# An antibody Fv against 6-carboxy-5,6,7,8-tetrahydropterin synthase

The site on this Novosphingobium enzyme poses a mixed chemical problem. A helix sets acidic and basic side chains among aromatic ones, then runs into a largely polar loop, so a binder must cover hydrophobic surface while satisfying the charges and hydrogen-bonding groups beside it.

Target sequence: MTKALTGASAILQVAHTGPDGRLHGHTYEVTGWWEGEPCAVEMQARLQSWLEKFDHQSLPPRMSRAEDIGRQCMMALGCTAVDVNRPLERLYARIEP

Starting design: VH: EVQLQQSGAEIVRSGASVKLSCAASGFTFNNYDIHWVKQRPEQGLEWIGWIFDAADFDAYAPKFQGKATMTADTSSNTAYLQLSRLTSEDTAVYFCNGADILSVSYDRGYWGQGTTLTVSS VL: DVLMTQTPLSLPVSLGDQASISCRSSQSLLNSFGKNRLEWYLQKPGQSPKLLIYKASNRASGVPDRFSGSGSGTDFTLKISRVEAEDLGVYYCFQNLFDNQTFGGGTKLEIK

The two are predicted to dock like this:
Amino acid sequence: MTKALTGASAILQVAHTGPDGRLHGHTYEVTGWWEGEPCAVEMQARLQSWLEKFDHQSLPPRMSRAEDIGRQCMMALGCTAVDVNRPLERLYARIEP
Amino acid sequence: EVQLQQSGAEIVRSGASVKLSCAASGFTFNNYDIHWVKQRPEQGLEWIGWIFDAADFDAYAPKFQGKATMTADTSSNTAYLQLSRLTSEDTAVYFCNGADILSVSYDRGYWGQGTTLTVSS
Amino acid sequence: DVLMTQTPLSLPVSLGDQASISCRSSQSLLNSFGKNRLEWYLQKPGQSPKLLIYKASNRASGVPDRFSGSGSGTDFTLKISRVEAEDLGVYYCFQNLFDNQTFGGGTKLEIK
């Protein structure tokens, strides 16, 4: 019996803009995975809408970890699993139930 | 139907504290943020801050750091704004505003009716 | 902090006129997804603000199509194609891109 997961990804830029207007921060690739074969385009739109809340924001220290971002994403979007990755730095976090 | 019901008008002495409430019905706070907005008599709107309690995440305008404290209670679906060391400058109407950040349309039209706070000497 | 400058401060109109209100921000309001984090609100006397436009150009639910928003980056415009009596009040632009979110100073739309 084959189980299918639908995946959607979006970029999260967590930035601190200094007085000179320069961006300082991290870029994450956030991927949500869902059971039940929902529409991937719709799930991507929801993921982007959620991530916009944090775009350009200074996150509190207790939410700055990739695992915490992933936990919040899973709770908000009902994902079966979430990947929160910094692939250029080869750093990966995966959140599962 | 989504509604935000704010607590009733308050008259409070200078130097005291007050805690205003904003109770939600028709949605839960899981995927909503709550903003607080101040409006002095015959003045414009001032953003106080916002809270997204599911993420334990908040932000305050610099003017209100140390003056205002926002909290939320997900079990009662109610957000709170506490104002401390009240002065006449705190006399205003205070609004709460909620937004569903998961909607693709991003509809942000939910406002409480406002709470009038009067600070007496 | 992002300064939001609205013009004009007062806009007298006759019913049926077209109205145009400008909002300029001191910094770009484009986010990483190409969306302008700019909103327009109307506040009538004694009432709560009402959202008209979000992300610069999208009408909120229940807002008549005579309202339209345009602009990008730092310059934004709200237009009302035919002003009705229910449109009178004070209009505010609002940015929610940065940590400290800020309102414009308001534009009062009133009868000549």
């Amino acid at each position: 019996m084959t189980k299918a997961l639908t995946g959607a990804s979006a970029i999260l830029q967590v930035a601190h803009t200094g007085p000179d207007g320069r961006l300082h921060g991290h870029t994450y690739e956030v991927t949500g995975w869902w059971e039940g074969e929902p529409c991937a385009v719709e799930m991507q739109a929801r993921l982007q809408s959620w991530l916009e809340k944090f775009d350009h924001q200074s996150l509190p220290p207790r939410m700055s970890r990739a695992e915490d971002i992933g936990r919040q994403c899973m709770m908000a979007l009902g994902c079966t699993a979430v990947d929160v990755n910094r692939p250029l730095e080869r750093l990966y976090a995966r959140i599962e139930p | 139907e989504v509604q935000l019901q704010q607590s009733g008008a308050e008259i409070v002495r200078s130097g005291a504290s007050v805690k205003l409430s904003c109770a939600a019905s028709g949605f839960t706070f899981n995927n909503y943020d709550i903003h607080w907005v101040k409006q002095r008599p015959e003045q414009g709107l001032e953003w106080i801050g916002w809270i997204f309690d599911a993420a334990d995440f908040d932000a305050y305008a610099p003017k209100f750091q140390g003056k205002a404290t926002m909290t939320a209670d997900t079990s009662s679906n109610t957000a709170y704004l506490q104002l401390s060391r009240l002065t006449s400058e705190d006399t205003a109407v205070y609004f709460c505003n909620g937004a569903d950040i998961l909607s693709v349309s991003y509809d942000r039209g939910y406002w409480g009716q406002g709470t009038t706070l009067t600070v007496s000497s | 902090d992002v300064l939001m400058t609205q013009t004009p401060l007062s806009l007298p109109v006759s019913l049926g006129d077209q109205a145009s209100i400008s909002c300029r921000s001191s910094q770009s309001l484009l986010n990483s997804f190409g969306k302008n984090r700019l909103e327009w609100y109307l506040q009538k006397p004694g009432q709560s603000p009402k959202l008209l436009i979000y992300k610069a150009s999208n009408r909120a639910s229940g807002v008549p199509d005579r309202f339209s928003g345009s602009g990008s980056g730092t310059d934004f415009t709200l237009k009302i194609s035919r002003v009705e009596a229910e449109d009178l009040g004070v209009y505010y632009c609002f940015q929610n891109l940065f940590d400290n979110q800020t309102f414009g100073g308001g534009t009062k739309l009133e009868i000549k």

All structures and effects here come from a predictive model, with no binding measured. Binder residues carry H: or L: for the heavy or light chain, numbered sequentially along each; unprefixed residues are the target's. Each candidate is compared with its parent, the best design so far.

## The heavy-chain rim and the Trp50 patch

Predicted binding strength for the H:N31V and H:A54V candidate seems about level with the parent. H:Val31 rests against Ala76, which the asparagine only grazed, and H:Tyr106 gains contact with Lys53, while position 54 stays marginal near Met75. These additions apparently count for little, and the parent stays.

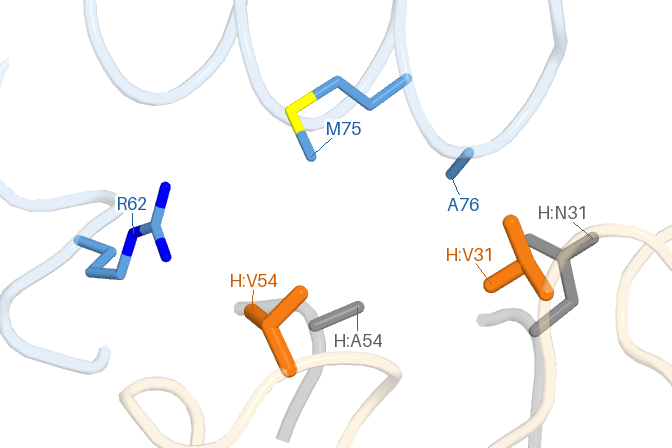
H:A54V and H:N31V near Arg62, Met75 and Ala76, with old side chains gray, new ones orange and target residues blue. Dashes in these pictures mark polar contacts in a single prediction; the text follows the consensus of the predictions, so the two can differ.

Carrying H:L102P and L:F98W, the modelled complex appears about as stable as the parent. H:Leu102 covers Trp50 and Leu77, whereas L:Phe98 only brushes Gln57. The candidate cannot be placed reliably, so contacts do not explain the tie. Neither replacement is kept.

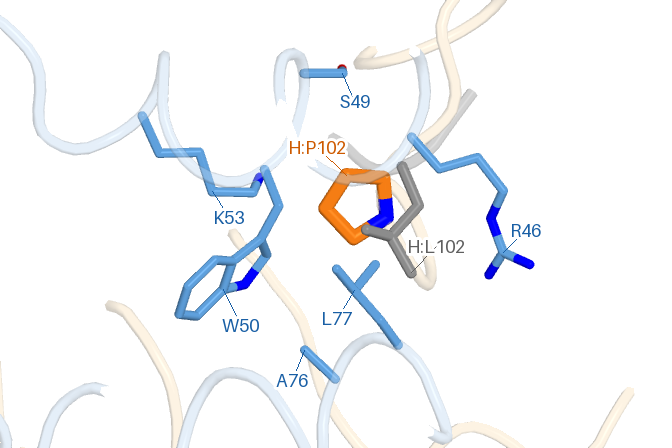
H:L102P near Trp50, Ala76 and Leu77.

## CDR-L1 and the target strand

Against the parent, H:D56F with L:F33N is predicted to give a better binder. H:Phe56 trades a salt bridge with Arg62 for a backbone hydrogen bond to it, and lies against Arg62, Met63 and Gln72. L:Asn33 gives up the ring's contacts with Leu51, Glu52 and Asp55, keeps Gln48 and hydrogen-bonds to the Ile11 backbone. A small amide plausibly suits this strand edge, though the credit cannot be divided. This becomes the parent.

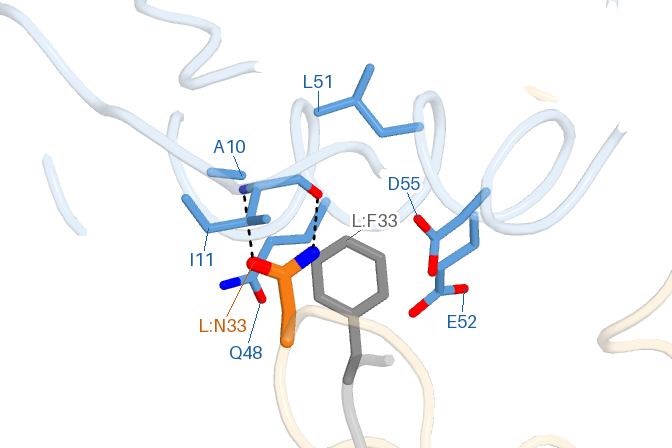
L:F33N among Ile11, Gln48, Leu51, Glu52 and Asp55.

Relative to the parent, the L:R37E and L:L97Q candidate is expected to bind worse, and is dropped. L:Arg37 forms a salt bridge with Glu52, and L:Leu97 leans on His56. The new arrangement is uncertain, but an acid facing Glu52 would likely be repelled.

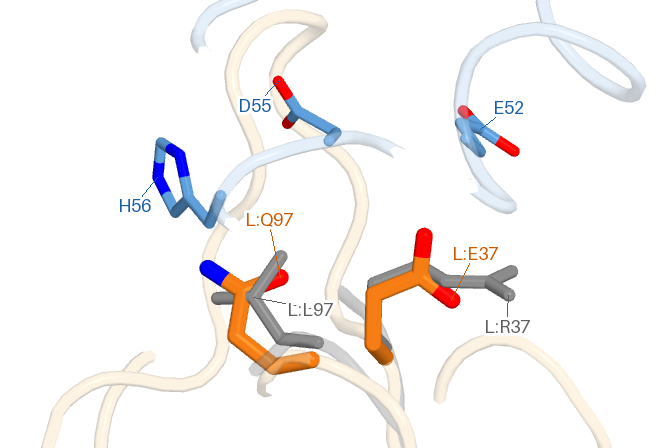
L:L97Q and L:R37E near Glu52, Asp55 and His56.

Computed binding strength for the L:S32N and L:N33D candidate seems far lower than for the parent. The serine hydrogen-bonds to Gln13 and Asp55, and the asparagine to the Ile11 backbone. No dependable structure emerges; extra bulk at 32 or a charge at 33 could disrupt this network. The parent stays.

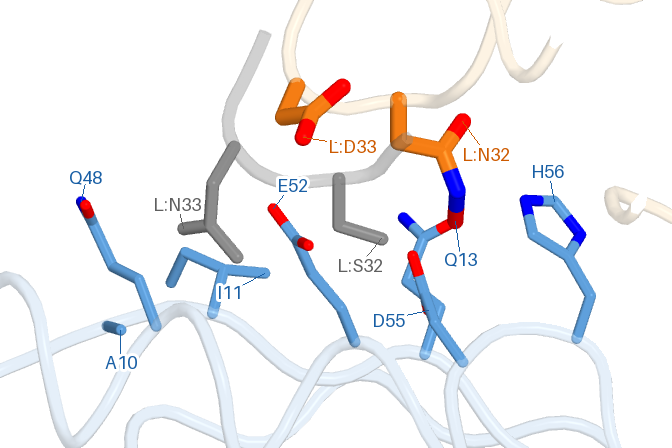
L:S32N and L:N33D near Ile11, Gln13, Gln48 and Asp55.

## Phe54, Lys53 and Glu52

Carrying H:A55V, H:F57K and H:I101V, the modelled complex appears far more stable than the parent. H:Val55, in place of an alanine whose backbone bonded to Arg62, nestles against Phe54, Met63 and Gln72, the latter two relinquished by H:Phe56. H:Lys57 retains the ring's contacts with Phe54 and Pro60 and adds hydrogen bonds to Gln57 and the Ser58 backbone; a long aliphatic stem with a polar tip suits such a boundary. H:Val101 stays against Lys53, leaves Trp50 and bonds through its backbone to Ser49. All three pass into the new parent, their separate contributions unknown.

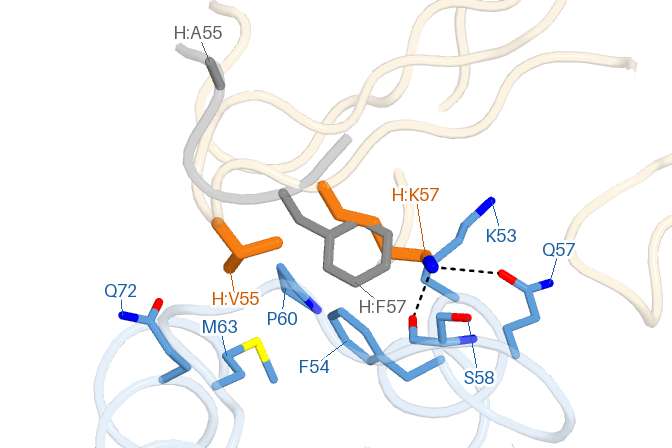
H:F57K and H:A55V near Phe54, Gln57, Ser58, Pro60, Met63 and Gln72.

Against the parent, H:D33E with L:R37N is predicted to give a poorer binder, and is discarded. H:Glu33 preserves the salt bridge to Lys53, but the short L:Asn37 loses hold of Glu52. That loss is the likelier cause, despite a new hydrogen bond from L:Asn31 to Glu52; L:Phe98 also loses its backbone bond to Gln57.

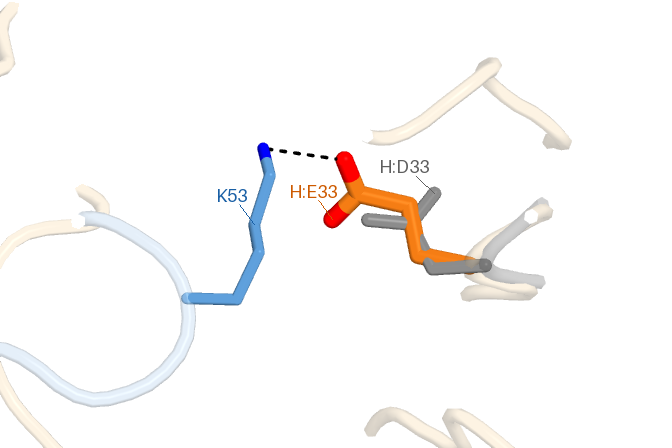
H:D33E beside Lys53.

## The CDR3 loops and their neighbours

Relative to the parent, the H:L102I, L:N33V and L:D99Y candidate is expected to bind far worse, and is not kept. Its placement is unresolved. Valine cannot make the side-chain hydrogen bond to Ile11, tyrosine may disturb the bonds from L:Asp99 to Ser58, and isoleucine reshapes the contact with Trp50 and Leu77. Any could be responsible.

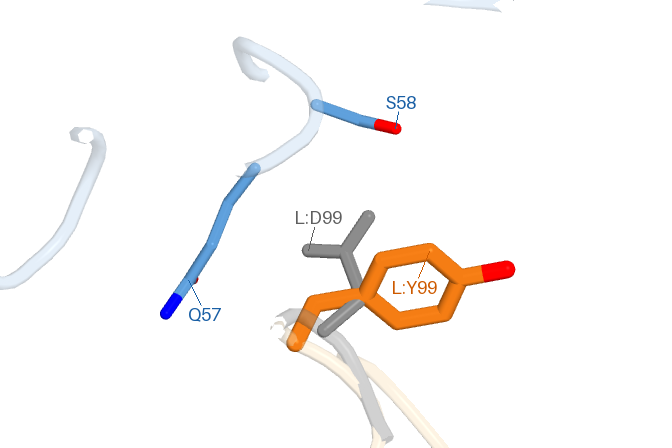
L:D99Y near Gln57 and Ser58, with the variant laid onto the earlier design's pose.

Predicted binding strength for the H:S103D and L:L97Y candidate seems lower than for the parent, which stays. L:Tyr97 keeps the leucine's contacts and adds a hydrogen bond to His56. However, H:Asp103 loses the serine's backbone bond to Ser49, and L:Ser32 loses its bonds to Asp55. The losses apparently outweigh the gain.

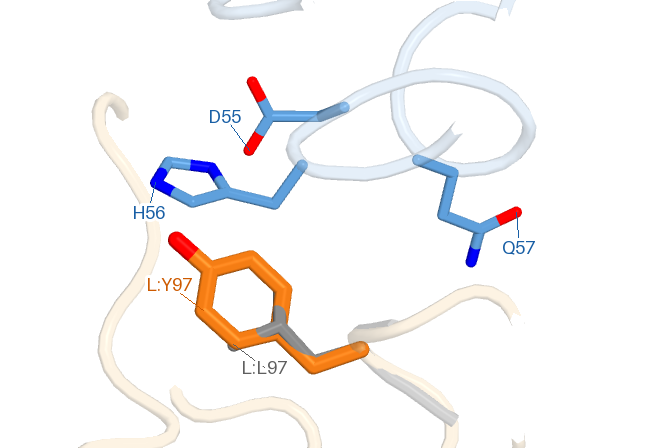
L:L97Y near Asp55, His56 and Gln57.

Carrying H:N31I and L:R37H, the modelled complex appears far less stable than the parent, and the pair is dropped. No trustworthy geometry results. H:Asn31 only skims Ala76 and tolerated valine earlier, so suspicion falls on histidine, which lacks arginine's reach toward Glu52.

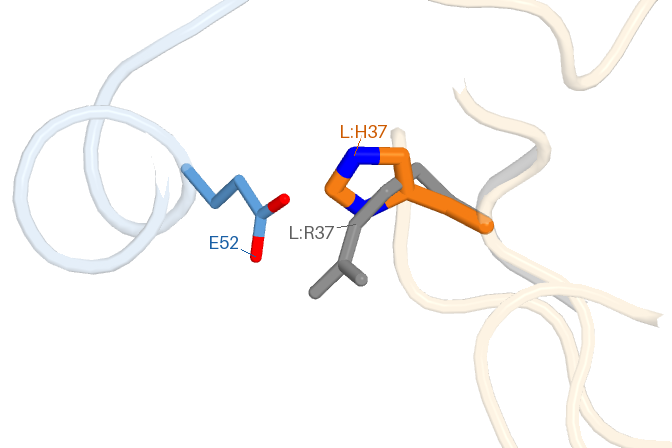
L:R37H near Glu52, with the variant laid onto the earlier design's pose.

Against the parent, the combination of H:L102F, L:L30F and L:R37P is predicted to give a far poorer binder. The model cannot settle where it sits. Proline removes the long side chain facing Glu52, while the rings might crowd Trp50 and Leu77 or, at L:30, the previously marginal His56. None is retained.

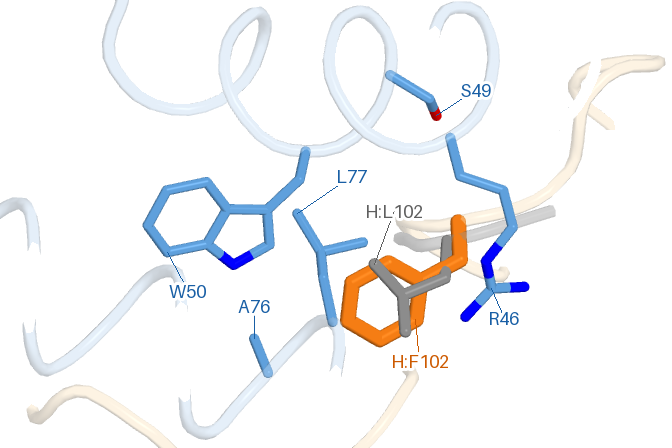
H:L102F near Trp50, Ala76 and Leu77.

Relative to the parent, the H:F52A, H:V55Q and H:Y106N candidate is expected to bind about the same. Yet H:Ala52 loses Phe54 and scarcely reaches Lys53, H:Gln55 abandons the valine's contacts, H:Asn106 loses a hydrogen bond to Lys53, and H:Leu102 leaves Trp50 and Leu77. The contacts do not explain this tolerance. The parent stays.

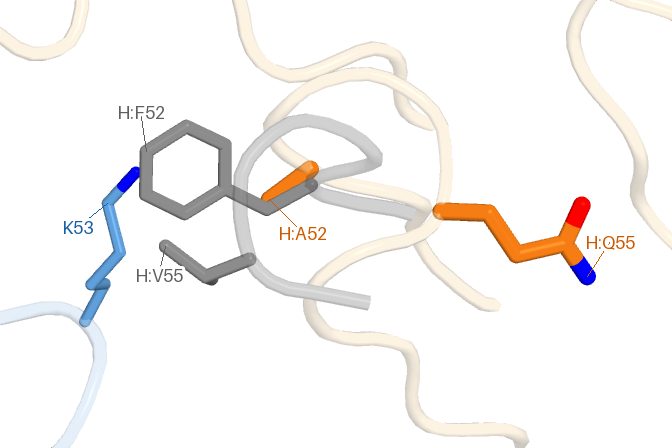
H:V55Q and H:F52A near Lys53, with the old binder laid onto the new pose.

Computed binding strength for the L:R37M and L:D99E candidate seems about level with the parent, and neither is adopted. L:Glu99 reproduces the aspartate's contacts with Gln57 and Ser58. L:Met37 still lies along Glu52 without a salt bridge, suggesting that a long, flexible side chain matters more here than positive charge.

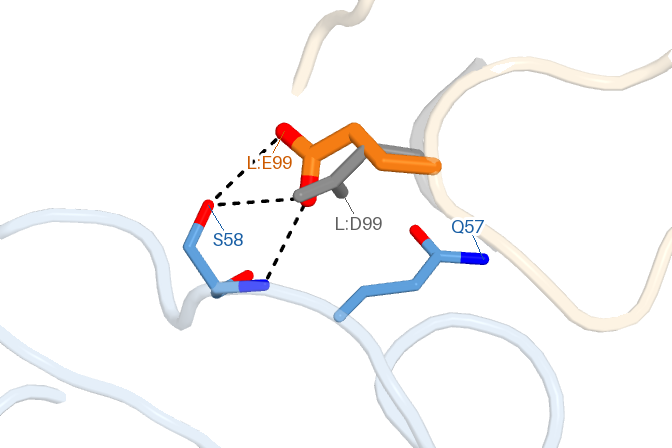
L:D99E beside Gln57 and Ser58.

## The helix face and the strand edge

Carrying H:V104P and H:G109F, the modelled complex appears more stable than the parent. H:Pro104 keeps Ala45 and exchanges Arg46 for Ser49. H:Val101 gains a backbone-to-backbone hydrogen bond with Trp50, although H:Ser103 loses its bond to Ser49 and L:Arg37 comes near the like-charged Lys53. Position 109 makes no lasting target contact as either residue. Either replacement might help by shaping CDR-H3, and both join the parent.

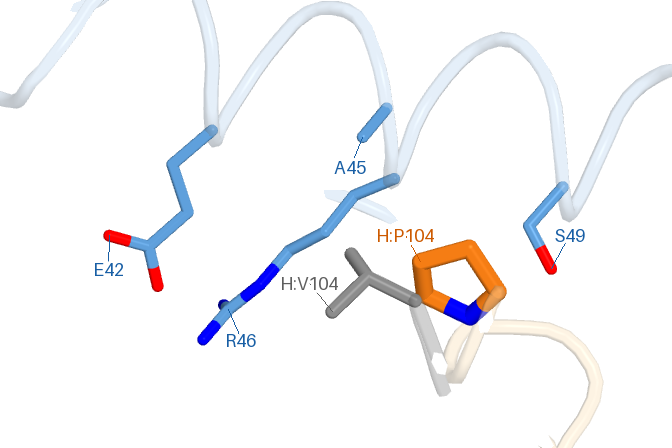
H:V104P near Ala45, Arg46 and Ser49.

Against the parent, H:F56W with L:S32A is predicted to give a far poorer binder, and is rejected. Tryptophan maintains the contact with Arg62. Alanine still touches Ile11 and Gln13 but loses the hydrogen bonds to Gln13 and Asp55, and CDR-L3 loses bonds to Gln57 and Ser58. The missing hydroxyl is the more plausible cause.

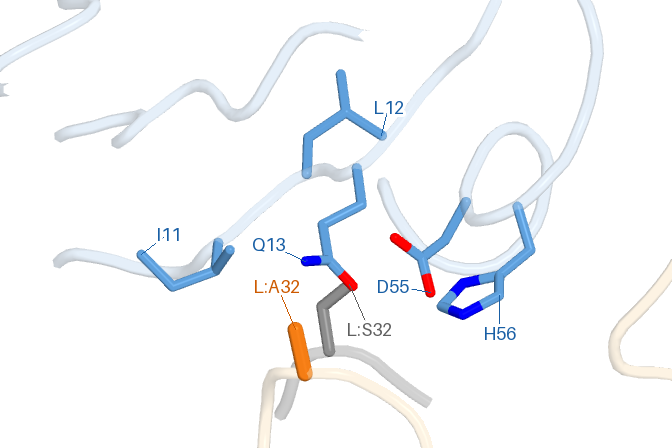
L:S32A near Ile11, Gln13 and Asp55.

Relative to the parent, the H:S103D and L:N33D candidate is expected to bind far worse, and is set aside. Position 103 remains marginal at Ser49. L:Asp33 loses Ala10 and Ile11, including the hydrogen bond, and only grazes Gln48. Aspartate lacks the amide's hydrogen-bond donor and brings charge near Glu52, which may explain why both candidates containing it fare badly.

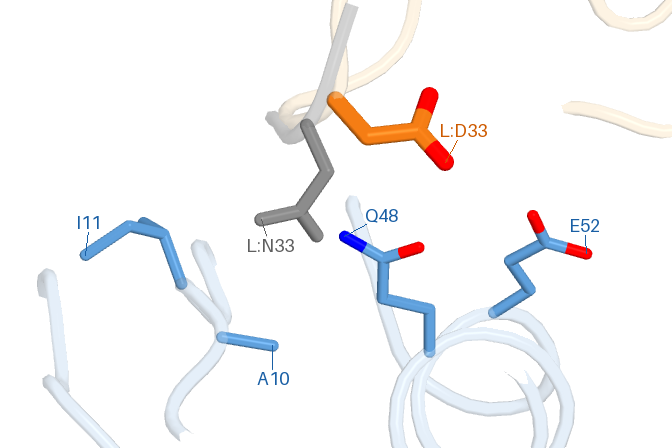
L:N33D near Ala10, Ile11, Gln48 and Glu52.

## What the target wants

The best design carries H:A55V, H:D56F, H:F57K, H:I101V, H:V104P, H:G109F and L:F33N. It is predicted to bind far better than the start, with a confidently modelled interface.

Final design: VH: EVQLQQSGAEIVRSGASVKLSCAASGFTFNNYDIHWVKQRPEQGLEWIGWIFDAVFKDAYAPKFQGKATMTADTSSNTAYLQLSRLTSEDTAVYFCNGADVLSPSYDRFYWGQGTTLTVSS VL: DVLMTQTPLSLPVSLGDQASISCRSSQSLLNSNGKNRLEWYLQKPGQSPKLLIYKASNRASGVPDRFSGSGSGTDFTLKISRVEAEDLGVYYCFQNLFDNQTFGGGTKLEIK

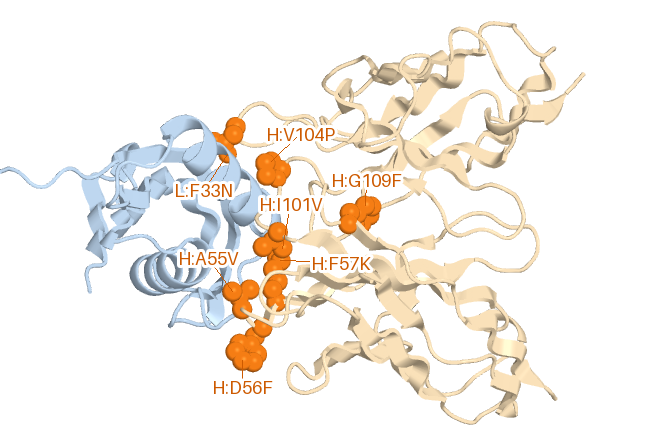
The whole final complex, with the target pale blue, the binder pale orange and side chains that differ from the start as orange spheres.

The predictions favor small, neutral hydrogen-bonding residues at the strand edge: L:Ser32 for Gln13 and Asp55, and L:Asn33 for the Ile11 backbone. They favor a long side chain at L:37, arginine or methionine, against Glu52, which also pairs with L:Lys55. Acids at H:33 and L:99 serve Lys53 and Ser58, though neither is tested alone.

On the heavy chain, the favored design places valine at 55 and lysine at 57 around Phe54, phenylalanine at 56 against Arg62, and Val101, Leu102 and Pro104 along the helix. Some of this hydrophobic contact can be lost at little predicted cost, so it looks more negotiable than the light-chain network.

The predictions argue against replacing L:Ser32 or L:Asn33, against short, rigid or acidic residues at L:37, and more tentatively against aspartate at H:103. Because every replacement is tested in combination, these preferences remain inferences.